# Fitting an antibody to a DNA-binding protein

A surface that mixes charged side chains, nonpolar groups and exposed backbone poses a chemical problem: a binder must displace water while making up for the hydrogen bonds that water supplied. Here such a surface belongs to a DNA-binding protein, and the binder is an antibody Fv. Every structure and outcome below is computed, and none comes from an experiment.

Target sequence: MNKNDANMKKWMEENIIRGMDAHKITGQSRTAFVSSCNRGIIKPFVTLNLNSESTKPTHLYLKRDLLAYKDHLEQKKKK

Starting Fv: VH: EVQLVQSGAEVKKPGESLKISCKGSGYDFTYYSIGWVRQMPGKGLEWMGIIDPFNSSIRYSPSFQGQVTISADKSISTAYLQWSSLKASDTAMYYCARITRYNGLMDFWGQGTLVTVSS VL: DIQMTQSPSSLSASVGDRVTITCRASQSIKRDLNWYQQKPGKAPKLLIYAADNLESGVPSRFSGSGSGTDFTLTISSLQPEDFATYYCQQADSYPLTFGQGTKVEVK

Predicted complex (target, then binder):
Amino acid sequence: MNKNDANMKKWMEENIIRGMDAHKITGQSRTAFVSSCNRGIIKPFVTLNLNSESTKPTHLYLKRDLLAYKDHLEQKKKK
Amino acid sequence: EVQLVQSGAEVKKPGESLKISCKGSGYDFTYYSIGWVRQMPGKGLEWMGIIDPFNSSIRYSPSFQGQVTISADKSISTAYLQWSSLKASDTAMYYCARITRYNGLMDFWGQGTLVTVSS
Amino acid sequence: DIQMTQSPSSLSASVGDRVTITCRASQSIKRDLNWYQQKPGKAPKLLIYAADNLESGVPSRFSGSGSGTDFTLTISSLQPEDFATYYCQQADSYPLTFGQGTKVEVK
Repeated sequence: MNKNDANMKKWMEENIIRGMDAHKITGQSRTAFVSSCNRGIIKPFVTLNLNSESTKPTHLYLKRDLLAYKDHLEQKKKK
Repeated sequence: EVQLVQSGAEVKKPGESLKISCKGSGYDFTYYSIGWVRQMPGKGLEWMGIIDPFNSSIRYSPSFQGQVTISADKSISTAYLQWSSLKASDTAMYYCARITRYNGLMDFWGQGTLVTVSS
Repeated sequence: DIQMTQSPSSLSASVGDRVTITCRASQSIKRDLNWYQQKPGKAPKLLIYAADNLESGVPSRFSGSGSGTDFTLTISSLQPEDFATYYCQQADSYPLTFGQGTKVEVK
């Protein structure tokens, strides 16, 4: 494995969150997180949809975007 | 506790350079982007561009591409807007705003920097 | 670029009035529409995000609705502090764009 590929793998392992796990980072229930997505409040970082006419797209989230949303939710609770 | 504090008002002549600043505090500066918004006297709001301080990624509104430079220094939680050669038509109020990357929301705004360019 | 058109550009109202401001996008922006309030000499303040979500600390007399291309900001009973200029802003795609503003004035 060359050094560039290893660095990219490490970055992805630390920064990319699957859609099914994203709610764990925001501190929401899975249902609340899905509602946030459907209402347009939070958007995926990458959507993978190759040859997917018959399958659901795969959404990947950036961990720091999810943490930013968690911070926003916590600021709302203070008010 | 979240604050964006902008540098003070500027009075300049055409042809002069200028760099104004926006310092963020009370949050992790790299979790959010910073946008710049112009408001000409008596006019509405115009989005100028955005910088992601995490990776220095910049996007300009087409109307401002090549007209201004947006930058940031994340080590001091500060974003910048600069002109190499001011015009009288650059006279305006300039706001910075914190932008949530995930939905383009400007949830906190700086107090504004008034730039006056006159001969 | 997505053009945002607000209507009306200004209106006169009395305290207690129900005020309605509309915003139309030149193409669908789904629910990605934010509303801001700006008072003279002050920075804009976020009121509503993602069409109908009330920002923390904003009075419940403010509400938003709409999706697609047509959006509405409503003030159910206008208060003296609500005389201001209101802006919509789309967040569906770059460049981010604002409506031209609606000035709410005392009658």

The prefixes H: and L: mark the binder's heavy and light chains, unprefixed residues belong to the target, and numbering is sequential along each chain. Each mutant is made from, and compared with, the working design, the best so far.

## 1. L:S56R

Problem: The starting design has no reliable pose, so the contacts of L:S56 in CDR-L2 are unknown. What does arginine do here?

Solution: The mutant is predicted to bind worse. It also lacks a reliable pose, leaving the cause open.

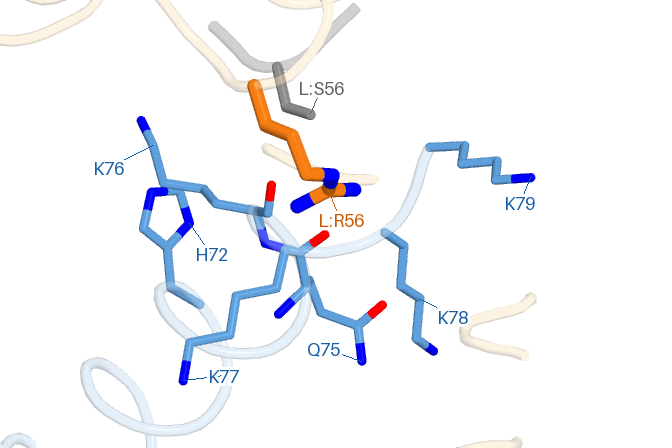
L:S56R with target H72, Q75 and K76, showing the old side chain in gray, the new in orange and target residues in blue. Each close-up shows one of several predicted models, with close polar atoms joined by dashes; the text counts only contacts that most of the models share.

## 2. L:R31H and L:A50T

Problem: Neither residue, in CDR-L1 and CDR-L2 respectively, has known partners. How do histidine and threonine fare?

Solution: The calculation disfavors the pair, with no dependable contacts to explain why.

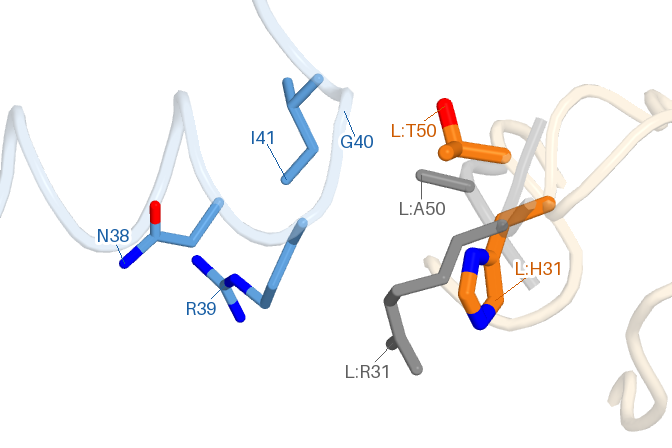
L:R31H and L:A50T with target N38 through I41.

## 3. H:R101F

Problem: H:R101 in CDR-H3 has no assignable contacts. What if an aromatic ring replaces its charge?

Solution: This mutant underperforms in silico, and its placement stays too uncertain to interpret.

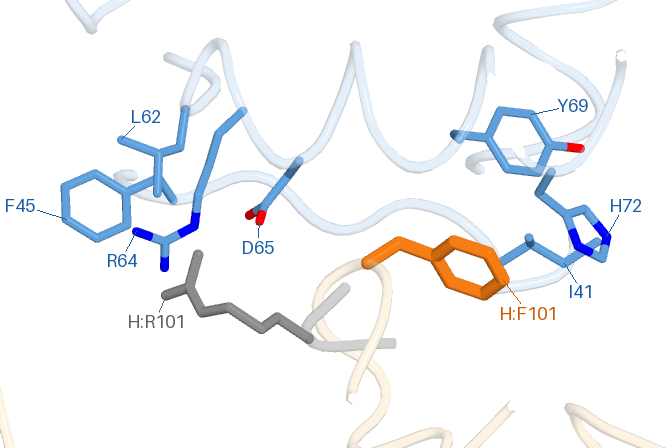
H:R101F with target L62, R64 and D65.

## 4. H:N55S and H:R101E

Problem: With contacts still unknown, what comes of shortening H:N55 in CDR-H2 and reversing the charge of H:R101?

Solution: The result is a poorer predicted binder, again without a trustworthy pose. The start remains the working design.

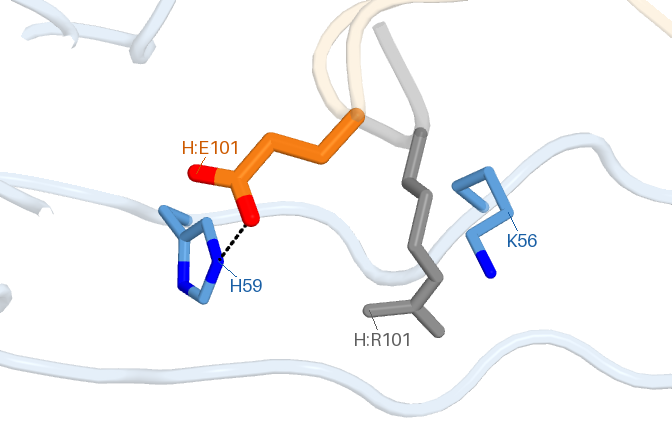
H:R101E with target K56 and H59, the old binder overlaid on the new pose.

## 5. H:Y31L and H:R101T

Problem: H:Y31 in CDR-H1, like H:R101, has no established partners. What do smaller side chains at both do?

Solution: The mutant is predicted to bind better and becomes the working design. A pose emerges in which H:L31 rests against helix residues L67, A68 and D71, while H:T101 hydrogen-bonds to D65. Both nonpolar packing and polar pairing plausibly help, but their shares cannot be separated.

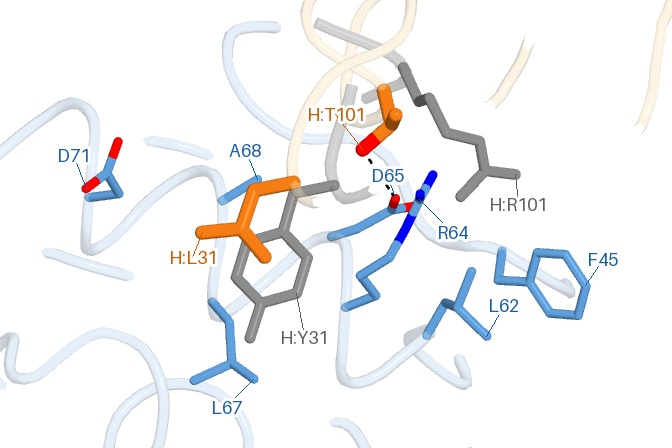
H:Y31L and H:R101T with target D65, L67, A68 and D71.

## 6. H:N103P

Problem: H:N103 in CDR-H3 lies against I41 and hydrogen-bonds to its backbone. How does proline compare?

Solution: It is predicted to be very harmful. The pose becomes uncertain, perhaps because proline constrains the loop and cannot donate a hydrogen bond.

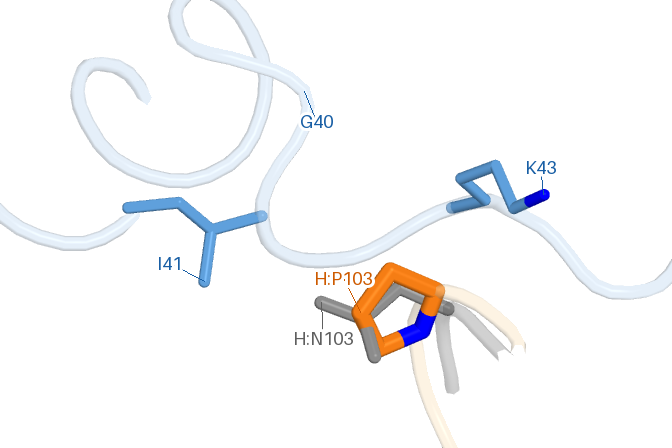
H:N103P overlaid on the earlier pose, with target G40, I41 and K43.

## 7. H:R98I

Problem: H:R98 in CDR-H3 hydrogen-bonds to Q75. Can isoleucine take its place?

Solution: The calculation strongly disfavors it. No clear pose survives, possibly because a shorter, nonpolar side chain cannot supply that bond.

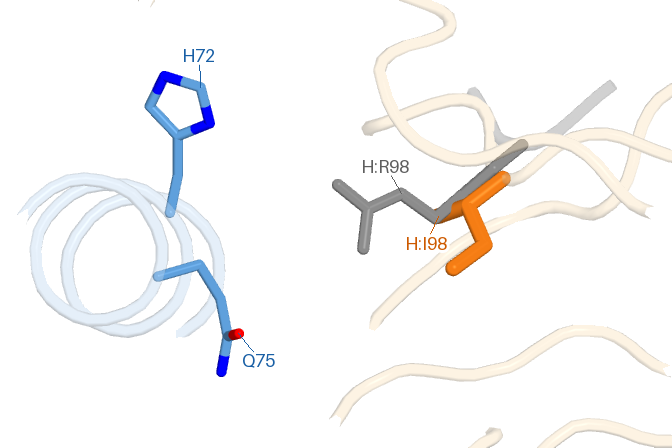
H:R98I with target H72 and Q75.

## 8. H:Y102Q

Problem: H:Y102 in CDR-H3 nestles among I42, D65, A68 and Y69, and shares a backbone hydrogen bond with K43. Does glutamine suit this spot?

Solution: Predicted binding is far worse. The pose is no longer dependable, suggesting that a flexible amide cannot replace the ring's broad packing surface.

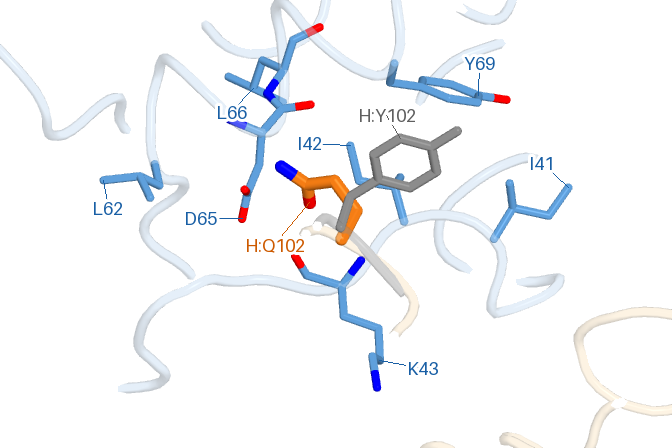
H:Y102Q overlaid on the earlier pose, with target I42, K43, D65 and Y69.

## 9. H:D52T

Problem: H:D52 in CDR-H2 forms a salt bridge with R64. What happens with threonine?

Solution: The mutant badly underperforms in silico. Its placement is uncertain, probably because neutral threonine cannot balance the arginine's charge.

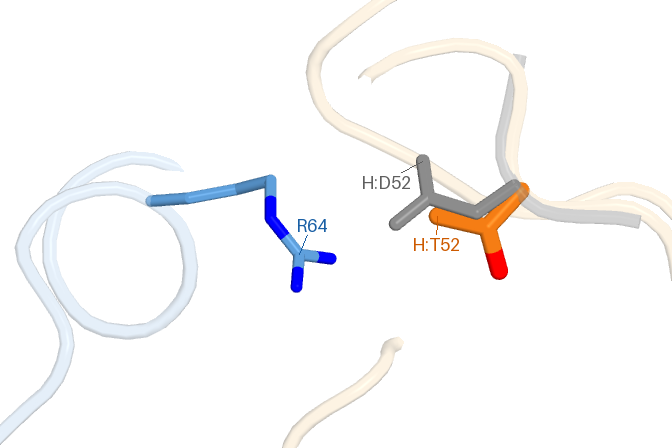
H:D52T with target R64.

## 10. H:Y32K

Problem: H:Y32 in CDR-H1 hydrogen-bonds to D71 and the backbone of A68 and H72. How does lysine fare near that aspartate?

Solution: It makes a much poorer predicted binder, with no settled pose. A complementary charge apparently cannot substitute for a hydroxyl positioned by a rigid ring.

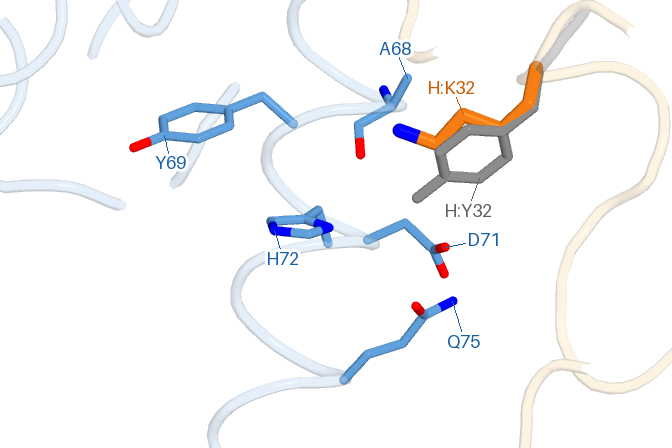
H:Y32K overlaid on the earlier pose, with target A68, D71 and H72.

## 11. H:T101R and H:N103I

Problem: H:T101 hydrogen-bonds to D65, and H:N103 to the I41 backbone. What follows from arginine and isoleucine together?

Solution: Predicted binding is about the same, and the working design stays. H:R101 forms a salt bridge with D65 but presses against the like-charged R64. H:I103 touches I41 without the hydrogen bond, while H:Y102 gains contact with I41 and loses its bond to K43. Light-chain packing on G40 and K43 also lessens. Gains and losses may cancel.

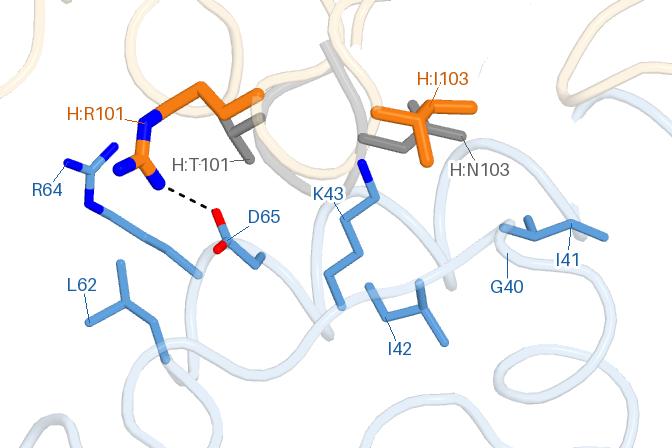
H:T101R and H:N103I with target I41, R64 and D65.

## 12. H:Y102F

Problem: H:Y102 sits among I42, D65, A68 and Y69. What does removing its hydroxyl do?

Solution: The mutation is predicted to be helpful and is carried forward. H:F102 keeps those contacts and the K43 backbone bond, and adds H72. H:Y32 gains packing against D71 and a hydrogen bond to Q75, although H:L31 leaves L67. This niche seems to prefer a wholly nonpolar ring.

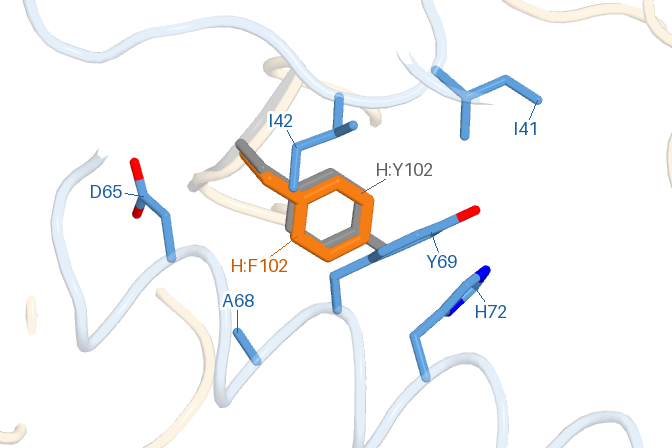
H:Y102F with target I42, A68, Y69 and H72.

## 13. L:R31H

Problem: L:R31 lies along R39 and hydrogen-bonds to its backbone. How does histidine perform on its own?

Solution: The mutant is predicted to bind worse. Histidine only grazes R39, probably for lack of reach. Hydrogen bonds also disappear between L:N53 and the R39 backbone, H:T30 and R64, and H:Y32 and Q75.

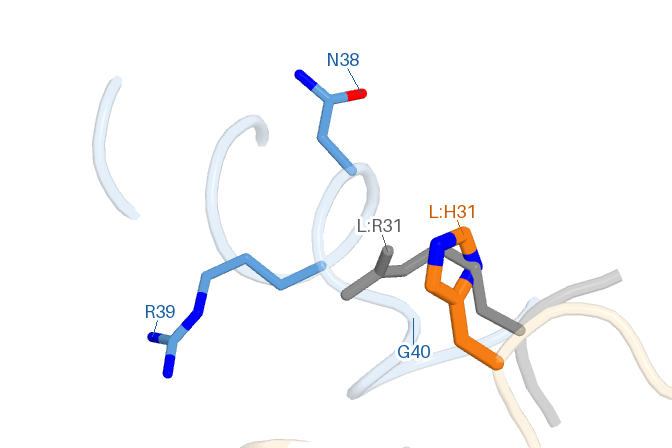
L:R31H with target N38, R39 and G40.

## 14. H:F54W and H:N103E

Problem: H:F54 in CDR-H2 leans on R64, and H:N103 bonds to the I41 backbone. What do a larger ring and an acid bring?

Solution: The pair is heavily disfavored by the calculation and cannot be placed reliably. Crowding by tryptophan or an unpaired glutamate charge could be responsible.

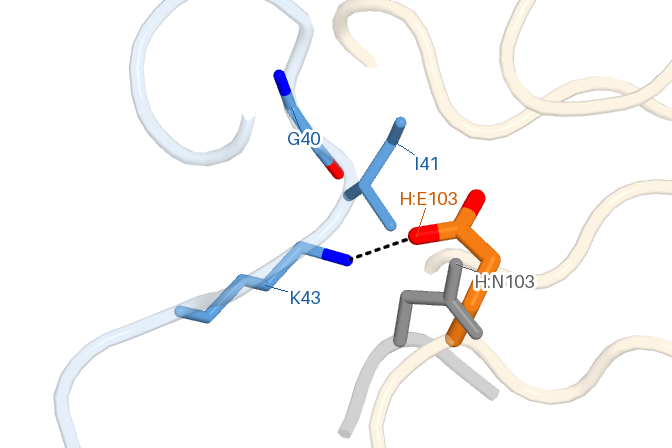
H:N103E with target G40, I41 and K43.

## 15. H:T101N

Problem: H:T101 hydrogen-bonds to D65. How does an amide compare with its hydroxyl?

Solution: Asparagine underperforms in silico. It makes only glancing contact with R64 and D65, and CDR-H1 loses hydrogen bonds to R64 and Q75. Its geometry seems ill suited to engaging D65.

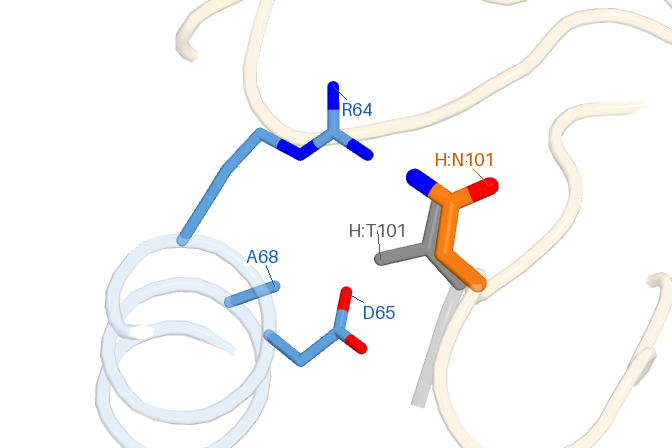
H:T101N with target R64, D65 and A68.

## 16. H:R98V and L:D92T

Problem: H:R98 bonds to Q75, while L:D92 in CDR-L3 just brushes K43. What if both lose their charge?

Solution: The mutant is predicted to bind far worse and has no credible pose. The parallel with H:R98I points toward the lost arginine, though L:D92T may contribute.

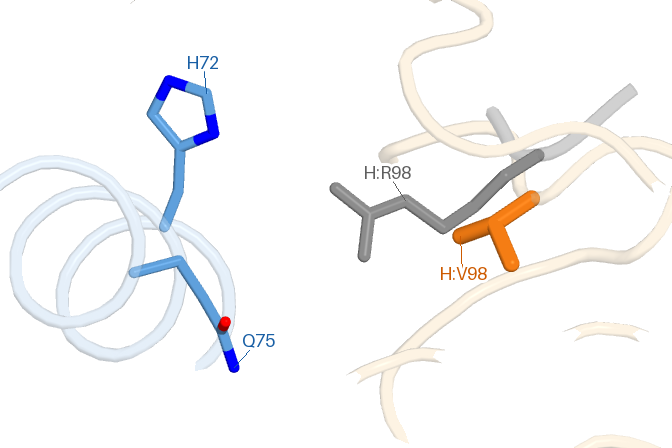
H:R98V with target H72 and Q75.

## 17. H:N55Y

Problem: H:N55 makes no consistent contact with the target. What does tyrosine change?

Solution: The calculation favors it, and it joins the working design. H:Y55 packs against W11, L62 and R64 and hydrogen-bonds to N15. R64 also gains packing and a hydrogen bond from H:T101, while losing its bond to the H:T30 backbone. The larger side chain probably helps by reaching unused surface.

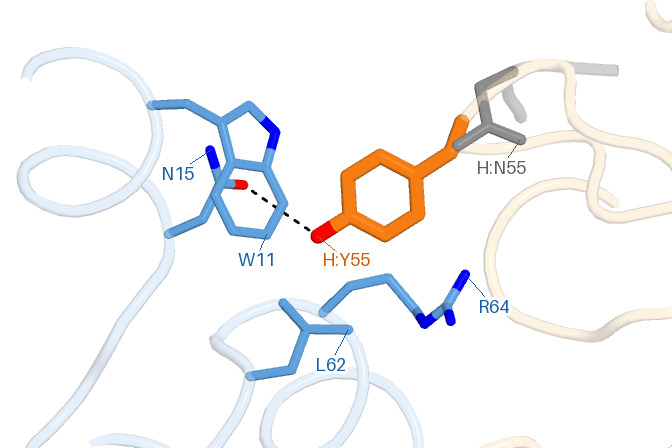
H:N55Y with target W11, N15, L62 and R64.

## 18. H:N103V

Problem: H:N103 both touches I41 and bonds to its backbone. How does valine fare beside that nonpolar residue?

Solution: It is predicted to be very harmful. Valine still touches I41 but lacks the hydrogen bond, while H:Y32 loses its bond to Q75 and L:R31 its contact with G40. The missing backbone bond may matter, but cannot be the whole explanation, since isoleucine is tolerated alongside H:T101R.

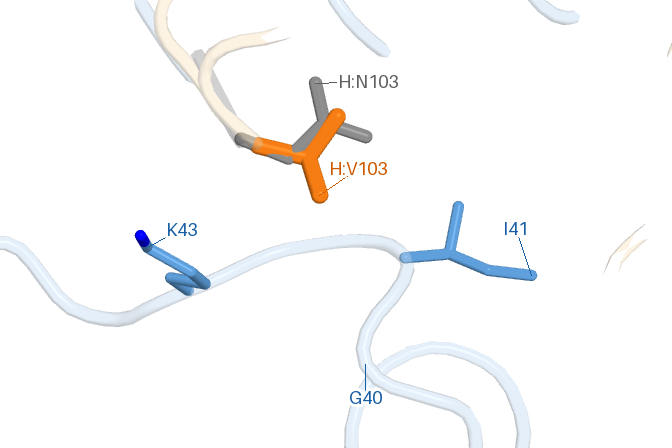
H:N103V with target G40, I41 and K43.

## What this target wants

The overall best is mutant 17, carrying H:Y31L, H:N55Y, H:R101T and H:Y102F. It is predicted to bind far better than the start, with moderate confidence in the modelled interface.

Final Fv: VH: EVQLVQSGAEVKKPGESLKISCKGSGYDFTLYSIGWVRQMPGKGLEWMGIIDPFYSSIRYSPSFQGQVTISADKSISTAYLQWSSLKASDTAMYYCARITTFNGLMDFWGQGTLVTVSS VL: DIQMTQSPSSLSASVGDRVTITCRASQSIKRDLNWYQQKPGKAPKLLIYAADNLESGVPSRFSGSGSGTDFTLTISSLQPEDFATYYCQQADSYPLTFGQGTKVEVK

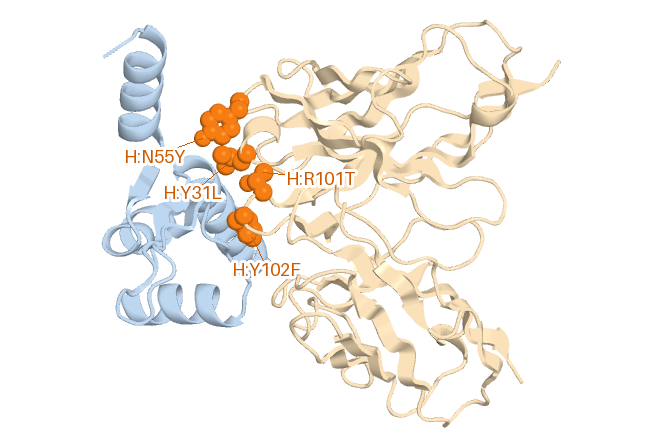
The final complex, with the target pale blue, the binder pale orange and side chains that differ from the start as orange spheres.

The predictions favor aromatic rings matched to their surroundings: H:F102 among I42, A68 and Y69, H:Y55 across W11 and L62 with a bond to N15, and H:Y32 beside D71 and Q75. They also favor H:L31 against the helix and H:T101 bonding to R64 and D65, introduced as a pair.

Polar groups on the target call for specific partners: acidic H:D52 for R64, and the donors H:R98 for Q75, H:N103 for the I41 backbone and L:R31 for the R39 backbone. The model also places H:F54 against R64 and forms salt bridges from L:D32 to K43 and L:E55 to K76, though no mutant isolates their worth.

The calculations argue against replacing the rings of H:Y32 or H:F102 with flexible polar chains, neutralizing H:D52, shortening H:R98 or L:R31, and exchanging H:N103 for proline or valine.